The target is a DUF3848 domain-containing protein from Erysipelotrichales.

Target sequence: MFIDYVQILRIKVQKEYDDFIEKLKNIPSSEAINYAYEKVIKEDILICILNENIDNAKAKALSFKSYPLYYCYIEWLKNDCSNMELVSETIDNAMQKATKERQKDERESR

Starting minibinder sequence: SMTKKEIEEFLEEVIVAFRAFVEENNVDVSDPKELNKAIYDFLWENDEIGGQLLMIGIESKDPSFDDLLDIIKKGVQ

Computed backbone of the complex, before any changes:
Amino acid sequence: MFIDYVQILRIKVQKEYDDFIEKLKNIPSSEAINYAYEKVIKEDILICILNENIDNAKAKALSFKSYPLYYCYIEWLKNDCSNMELVSETIDNAMQKATKERQKDERESR
Amino acid sequence: SMTKKEIEEFLEEVIVAFRAFVEENNVDVSDPKELNKAIYDFLWENDEIGGQLLMIGIESKDPSFDDLLDIIKKGVQ
Repeated sequence: MFIDYVQILRIKVQKEYDDFIEKLKNIPSSEAINYAYEKVIKEDILICILNENIDNAKAKALSFKSYPLYYCYIEWLKNDCSNMELVSETIDNAMQKATKERQKDERESR
Repeated sequence: SMTKKEIEEFLEEVIVAFRAFVEENNVDVSDPKELNKAIYDFLWENDEIGGQLLMIGIESKDPSFDDLLDIIKKGVQ
């Protein structure tokens, strides 16, 4: 009998996400803001799991985790260091742009 | 969806199958780490059992999937 672990995983992750959102609705807004990053990332993970083609054996492995959404979130956090180069480049580009804009303004005021 | 009686009957069948798996693989059921590895190996090799347990846990808040695994592990100890 064929077992569609992709469907099982999607149902499980959706329920986990909904439970997380329900918890956030039941705490003060001043406290809920501390979870804004986690909410955005978990939502993106959910969207990917719902829409991307997933190998059934890989879905099986993830579906056996108690909290597959949280499992993915923790893996995302480990990858956060690899994103710092992009952040650094973005900041450097912004500083270069601001410097060029100041230089242009000085030329034009003359 | 399964009734409580159907779930209990299914778990009894799973325990029998898991006991056979444990004996066949010489699993030390008194070692929690060995027993935990064994139940996941068992589920990996038995899709119909694994899939059904997952769906029971999803459809029911109590027992959860983890609760079901604990029941099965206790059944062979």

All structures and all gains or losses in binding described here are computed predictions, and none has been checked by experiment.

Round 1 changes binder Asp66, which hydrogen-bonds to target Ser66 from helix 4, to Asn. The result is a far poorer predicted binder than the starting design, which remains the current lead. Asn keeps the hydrogen bond, but binder Tyr40 loses target Phe64, and binder Asp47 loses its packing against target Ile3 and its backbone hydrogen bond with target Tyr5. The negative charge may help position the binder, though the local contact does not explain the drop.

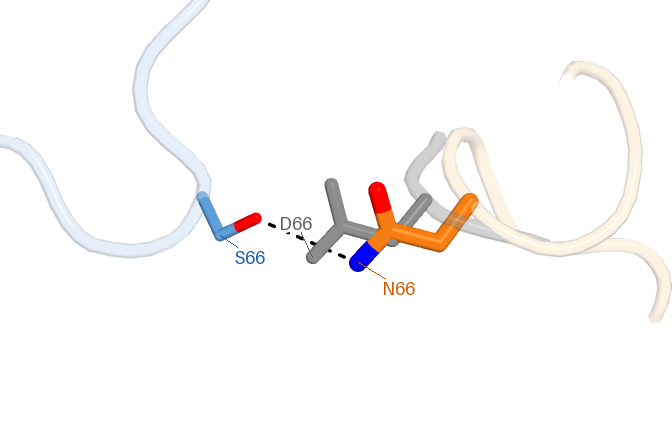
Asp66 to Asn beside target Ser66, with the old side chain gray, the new one orange and the target residue blue. Dashes in these pictures mark polar contacts in a single prediction; the description keeps to bonds found in a majority of the models.

Round 2 combines Met55 to Ala, Glu59 to Arg and Phe65 to Val. Met55 rests against target Ile8 and Phe65 against target Phe64, while Glu59 has no stable partner. Predicted binding is much poorer, and the edits are dropped. The variant cannot be placed reliably on the target. Shrinking two hydrophobic side chains is a plausible cause, but the charge reversal may also contribute.

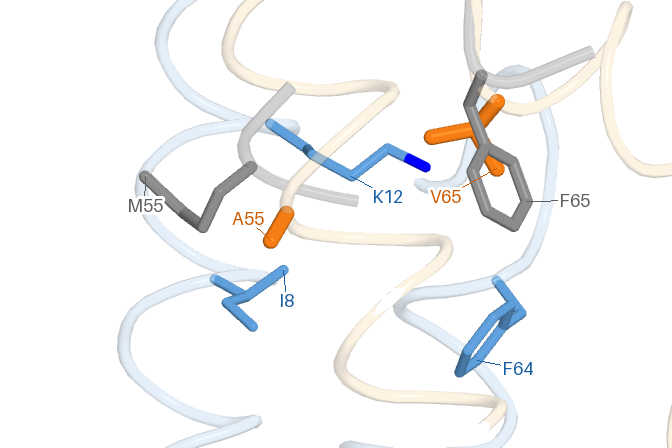
Phe65 to Val and Met55 to Ala, with target Ile8, Lys12 and Phe64.

Round 3 takes Leu43, a helix 2 residue lying against target Phe64, to Val. This gives a poorer predicted binder, so Leu stays. Val still reaches Phe64, but the same Tyr40 and Asp47 contacts vanish as in round 1. The shorter, beta-branched side chain may seat the helix less well.

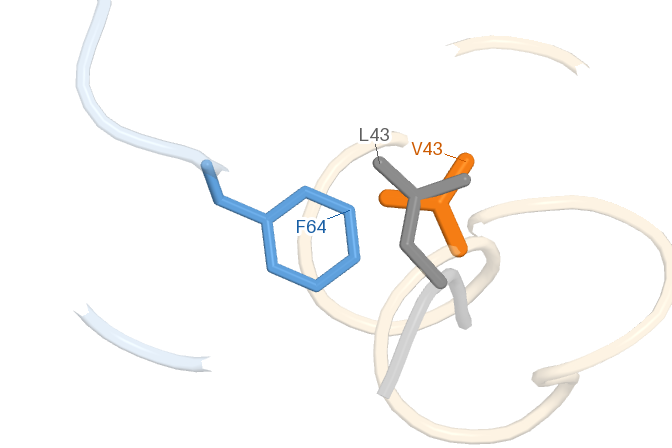
Leu43 to Val next to target Phe64.

Round 4 changes Gly51 to Ala in helix 3, where the glycine only grazes target Ile3, Tyr5 and Ile8. The variant is a better predicted binder and becomes the current lead. Ala51 sits against target Ile3. Its methyl group probably fills a small hydrophobic gap, and alanine also favors a helix more than glycine does.

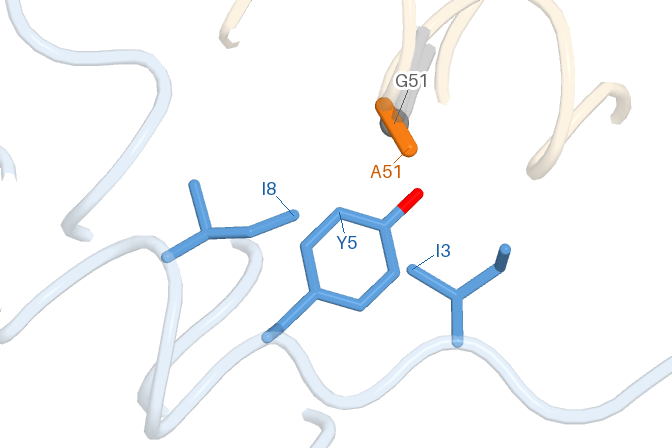
Gly51 to Ala among target Ile3, Tyr5 and Ile8.

Round 5 changes the neighboring Gly50, which has no lasting contact with the target, to Ala. A better predicted binder results, and the current lead now carries both alanines. Ala50 meets target Phe64, likely adding nonpolar cover to that ring while steadying helix 3.

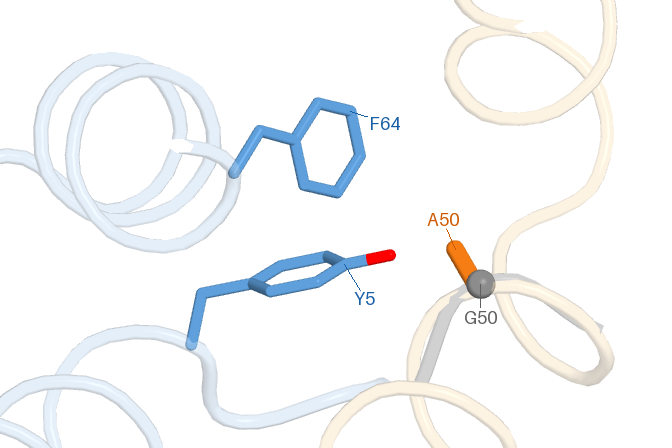
Gly50 to Ala, with target Tyr5 and Phe64.

Round 6 tries Asn36 to Glu, at a helix 2 position that does not engage the target. Predicted binding is essentially unchanged, and the edit is not kept. Glu36 finds no partner either, which probably explains why the added charge matters so little.

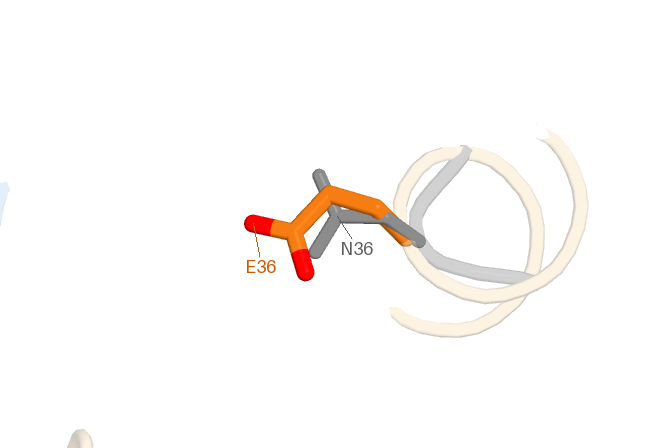
Asn36 to Glu, with no target residue near enough to draw.

Round 7 makes Glu48 to Asp, Leu54 to Phe and Phe65 to Met together. Glu48 touches target Met1, Phe65 touches target Phe64, and Leu54 on helix 3 nestles among target Tyr5, Ile8, Ser63 and Phe64. The combination is a far poorer predicted binder and is set aside. Asp48 holds on to Met1, but Phe54 retains only Ile8 and Phe64, and Met65 disengages. Binder Met55 and Ile58 pick up target Ile11 and Lys15, respectively, while binder Tyr40, Asp47 and Asp66 lose interactions. A bulky ring at 54 may shift the binder, though its effect cannot be separated from the other edits.

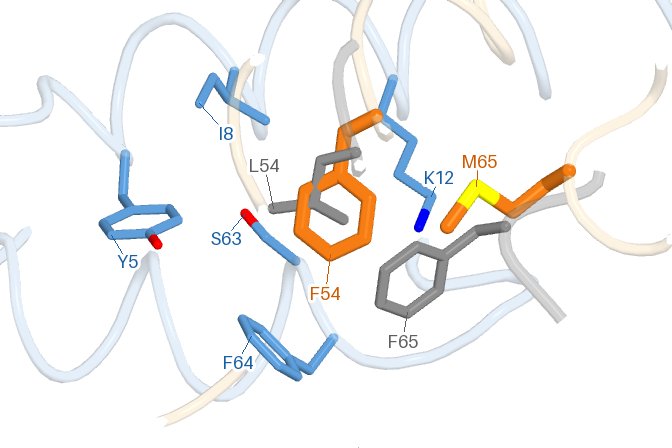
Leu54 to Phe and Phe65 to Met, with target Tyr5, Ile8, Ser63 and Phe64.

Round 8 joins Leu43 to Ile, Leu54 to Val and Met55 to Ile. Both leucines contact target Phe64, Leu54 also reaches target Tyr5, Ile8 and Ser63, and Met55 just brushes target Ile8 and Ile11. Compared with the current lead, this is a poorer predicted binder, and it goes no further. Ile43 keeps Phe64, Val54 gives up Tyr5 and Ser63, and Ile55 makes no stable contact. Valine seems too short to span the site, and three new beta-branched residues may also strain the helices.

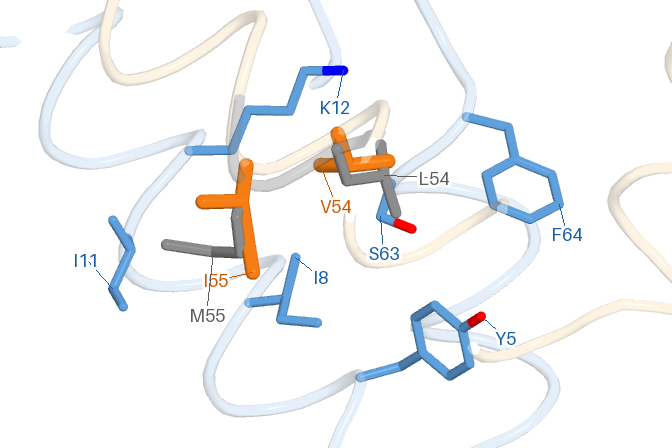
Leu54 to Val and Met55 to Ile, with target Tyr5, Ile8, Ile11, Ser63 and Phe64.

Round 9 changes Ala17 to Lys on helix 1, outside the interface. The variant is neither a better nor a poorer predicted binder, so Ala stays. Even the long lysine forms no steady contact with the target, consistent with the neutral result.

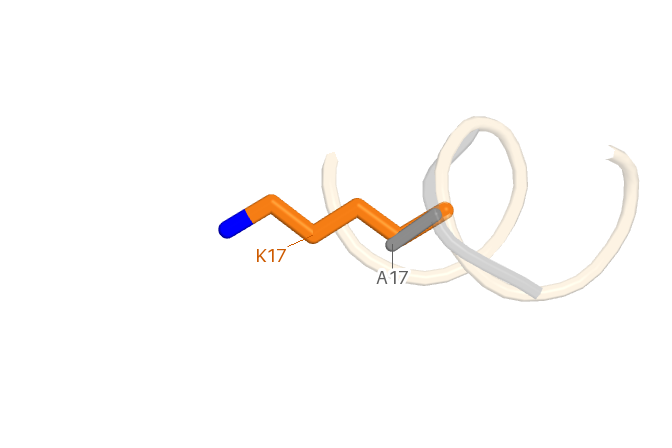
Ala17 to Lys, with no target residue in drawing range.

Round 10 takes Lys73, a helix 4 residue without a target partner, to Met. It comes out a comparable predicted binder, and the current lead stands. Met73 also stays clear of the target, so its hydrophobic surface presumably adds nothing to the interface.

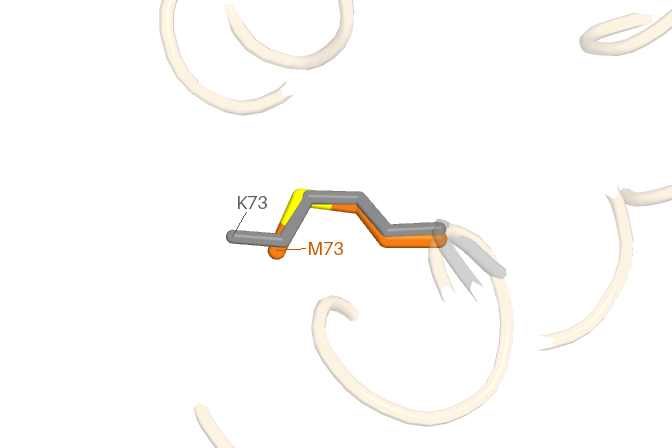
Lys73 to Met, too far from the target for any of its residues to appear.

Round 11 changes Leu54 to Met, in the site formed by target Tyr5, Ile8, Ser63 and Phe64. This makes a much poorer predicted binder, and Leu is retained. Met touches all the same residues, although binder Phe65 loses target Phe64. The contacts hardly account for so large a drop; flexible, unbranched methionine may fill the space less snugly than leucine.

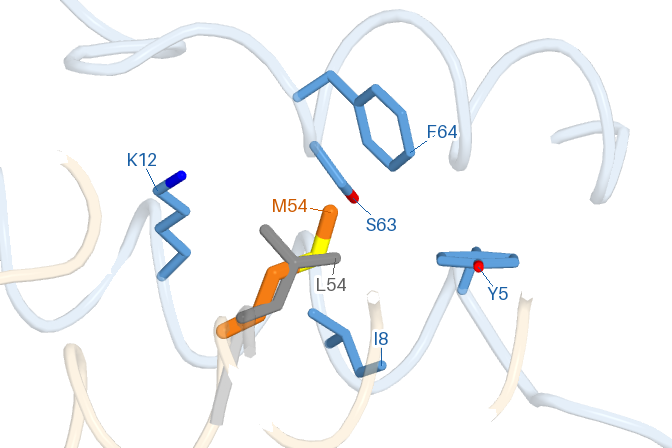
Leu54 to Met among target Tyr5, Ile8, Ser63 and Phe64.

Round 12 tries Leu54 to Thr, starting from those same leucine contacts. The variant is a far poorer predicted binder and is discarded. Thr54 reaches only target Ile8, and a new contact between binder Ile58 and target Lys15 does not compensate. Threonine is probably too small and too polar for this largely hydrophobic site.

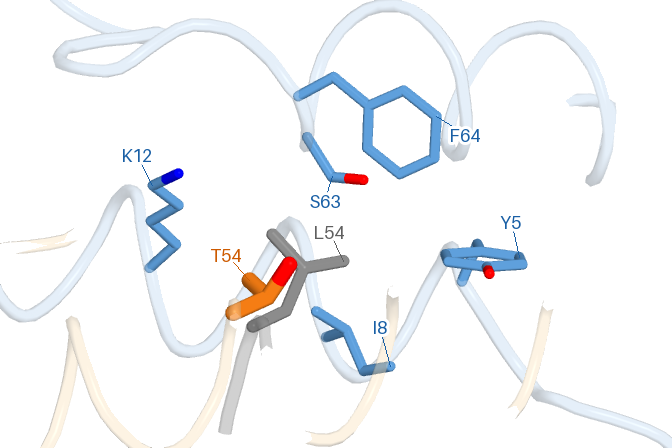
Leu54 to Thr, with target Tyr5, Ile8, Ser63 and Phe64.

Round 13 changes Asp47 to Leu in helix 3. The aspartate lies against target Ile3 and Tyr5, hydrogen-bonds with Tyr5 through both backbone and side-chain interactions, and forms a salt bridge with target Lys60. With Leu, the design is a far poorer predicted binder, so Asp stays. No dependable bound arrangement emerges. Leucine branches much as aspartate does but lacks the carboxylate, which suggests that the polar interactions anchor the binder.

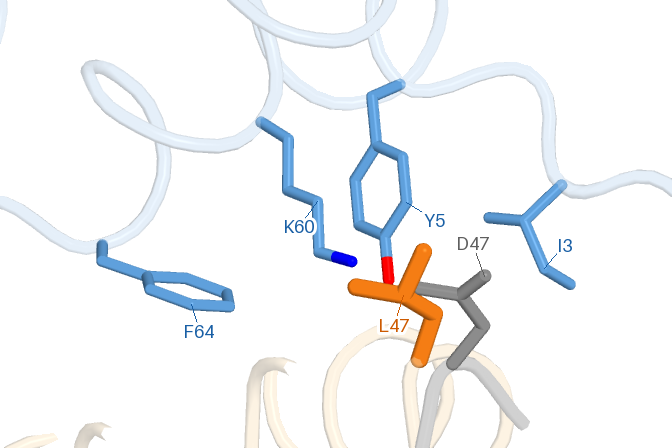
Asp47 to Leu, overlaid on the earlier design's pose, with target Ile3, Tyr5, Lys60 and Phe64.

Round 14 combines Tyr40 to Phe, Lys61 to Pro and Phe65 to Trp. Tyr40 in helix 2 and Phe65 in helix 4 both lean on target Phe64, while Lys61 sits in a loop with no stable target contact. The result is a better predicted binder, and all three edits enter the current lead. Phe40 and Trp65 preserve the packing, Trp65 adds a hydrogen bond to the backbone of target Phe64, and Pro61 remains unengaged. The indole NH offers a donor that phenylalanine lacks, and proline may stiffen the loop, but no single edit can take the credit.

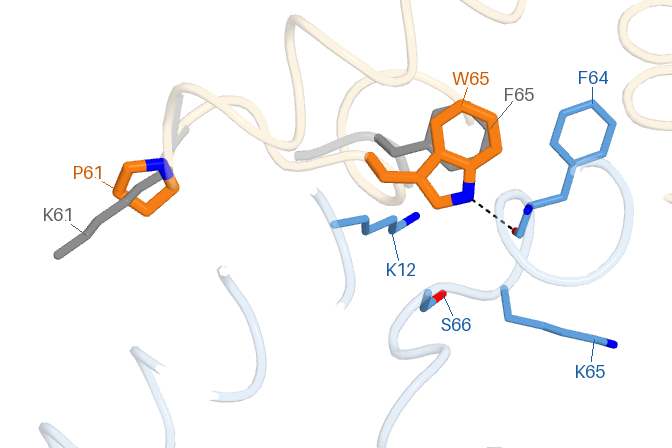
Phe65 to Trp and Lys61 to Pro, with target Lys12, Phe64, Lys65 and Ser66.

Round 15 makes Asp47 to Glu, Ala50 to Tyr and Ile58 to Glu. Asp47 engages target Ile3, Tyr5 and Lys60, Ala50 touches target Phe64, and Ile58 on helix 3 lies against target Ile11 and Lys12. This is a much poorer predicted binder, leaving the current lead in place. Its position on the target is too uncertain to assign contacts. Glu47 may be too long for the hydrogen-bond geometry, Tyr50 may crowd the target, and Glu58 puts charge where there was hydrophobic packing; any of these could contribute.

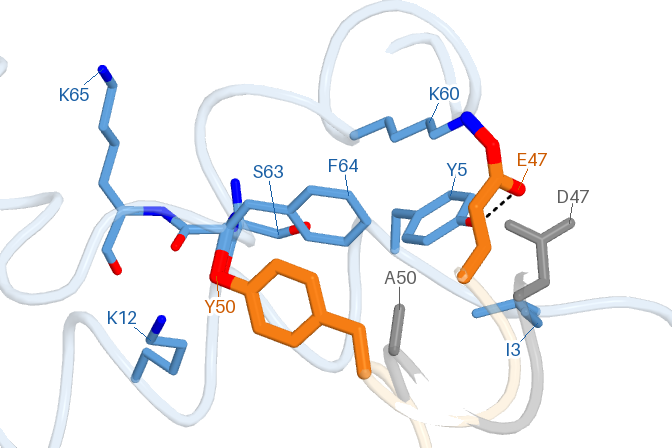
Asp47 to Glu and Ala50 to Tyr, with target Ile3, Tyr5, Lys60, Ser63 and Phe64.

Round 16 brings together Leu43 to Ala, Asp47 to Phe and Glu48 to Gly. Leu43 contacts target Phe64, Asp47 holds target Ile3, Tyr5 and Lys60, and Glu48 rests on target Met1. The edits yield a far poorer predicted binder and are not adopted. The complex has no convincing modelled arrangement. Losing the carboxylate at 47 is a likely factor, given round 13, and reduced packing at 43 and a helix-loosening glycine at 48 may add to it.

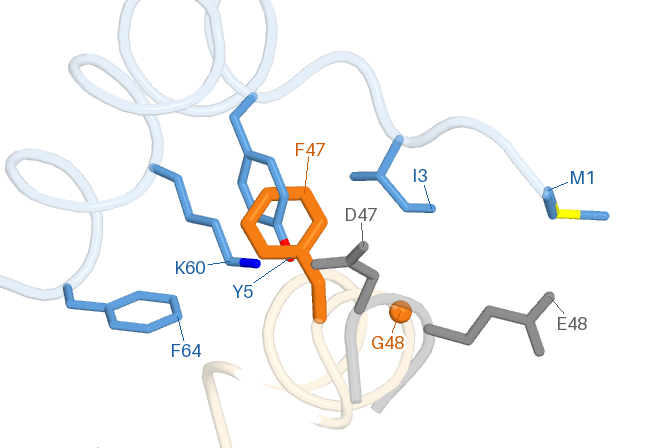
Asp47 to Phe and Glu48 to Gly, overlaid on the earlier design's pose, with target Met1, Ile3, Tyr5, Lys60 and Phe64.

The best design overall is the one from round 14, a far better predicted binder than the start, with a confidently modelled interface. It carries Tyr40 to Phe, Gly50 to Ala, Gly51 to Ala, Lys61 to Pro and Phe65 to Trp.

Final sequence: SMTKKEIEEFLEEVIVAFRAFVEENNVDVSDPKELNKAIFDFLWENDEIAAQLLMIGIESPDPSWDDLLDIIKKGVQ

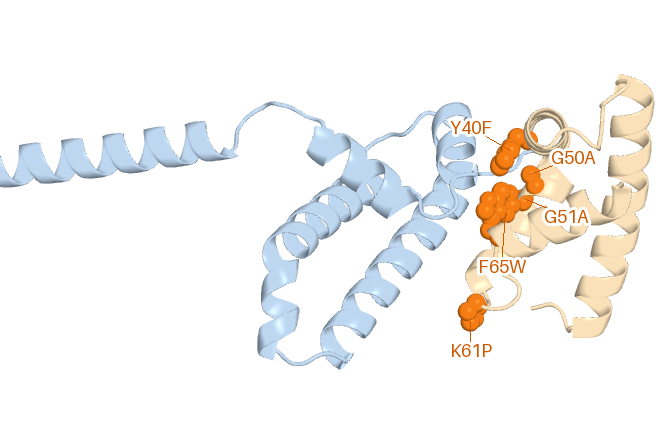
The final complex, with the target pale blue, the binder pale orange and the side chains that differ from the start as orange spheres.

The predictions favor a binder that surrounds target Phe64 with hydrophobic side chains, here Phe40, Leu43, Trp44, Ala50, Leu54 and Trp65. Leucine is preferred over valine at 43, and over every replacement tried at 54, where it links that patch to target Tyr5 and Ile8. Alanine does better than glycine at both 50 and 51. An aromatic residue appears to suit 65, with tryptophan also able to bond to the target backbone, although its benefit is seen only alongside Phe40 and Pro61.

Beside this core, the predictions favor aspartate at binder position 47, facing target Tyr5 and Lys60, and aspartate over asparagine at binder position 66, facing target Ser66. Binder Trp44 adds a backbone hydrogen bond with target Lys60, Glu48 covers target Met1, and Ile58 covers target Ile11 and Lys12, though none of these is tested alone. The changes to avoid are removing either aspartate's charge and altering the size or shape of the two leucines, even with similar residues. Edits at binder positions 17, 36 and 73, away from the interface, leave predicted binding about where it was.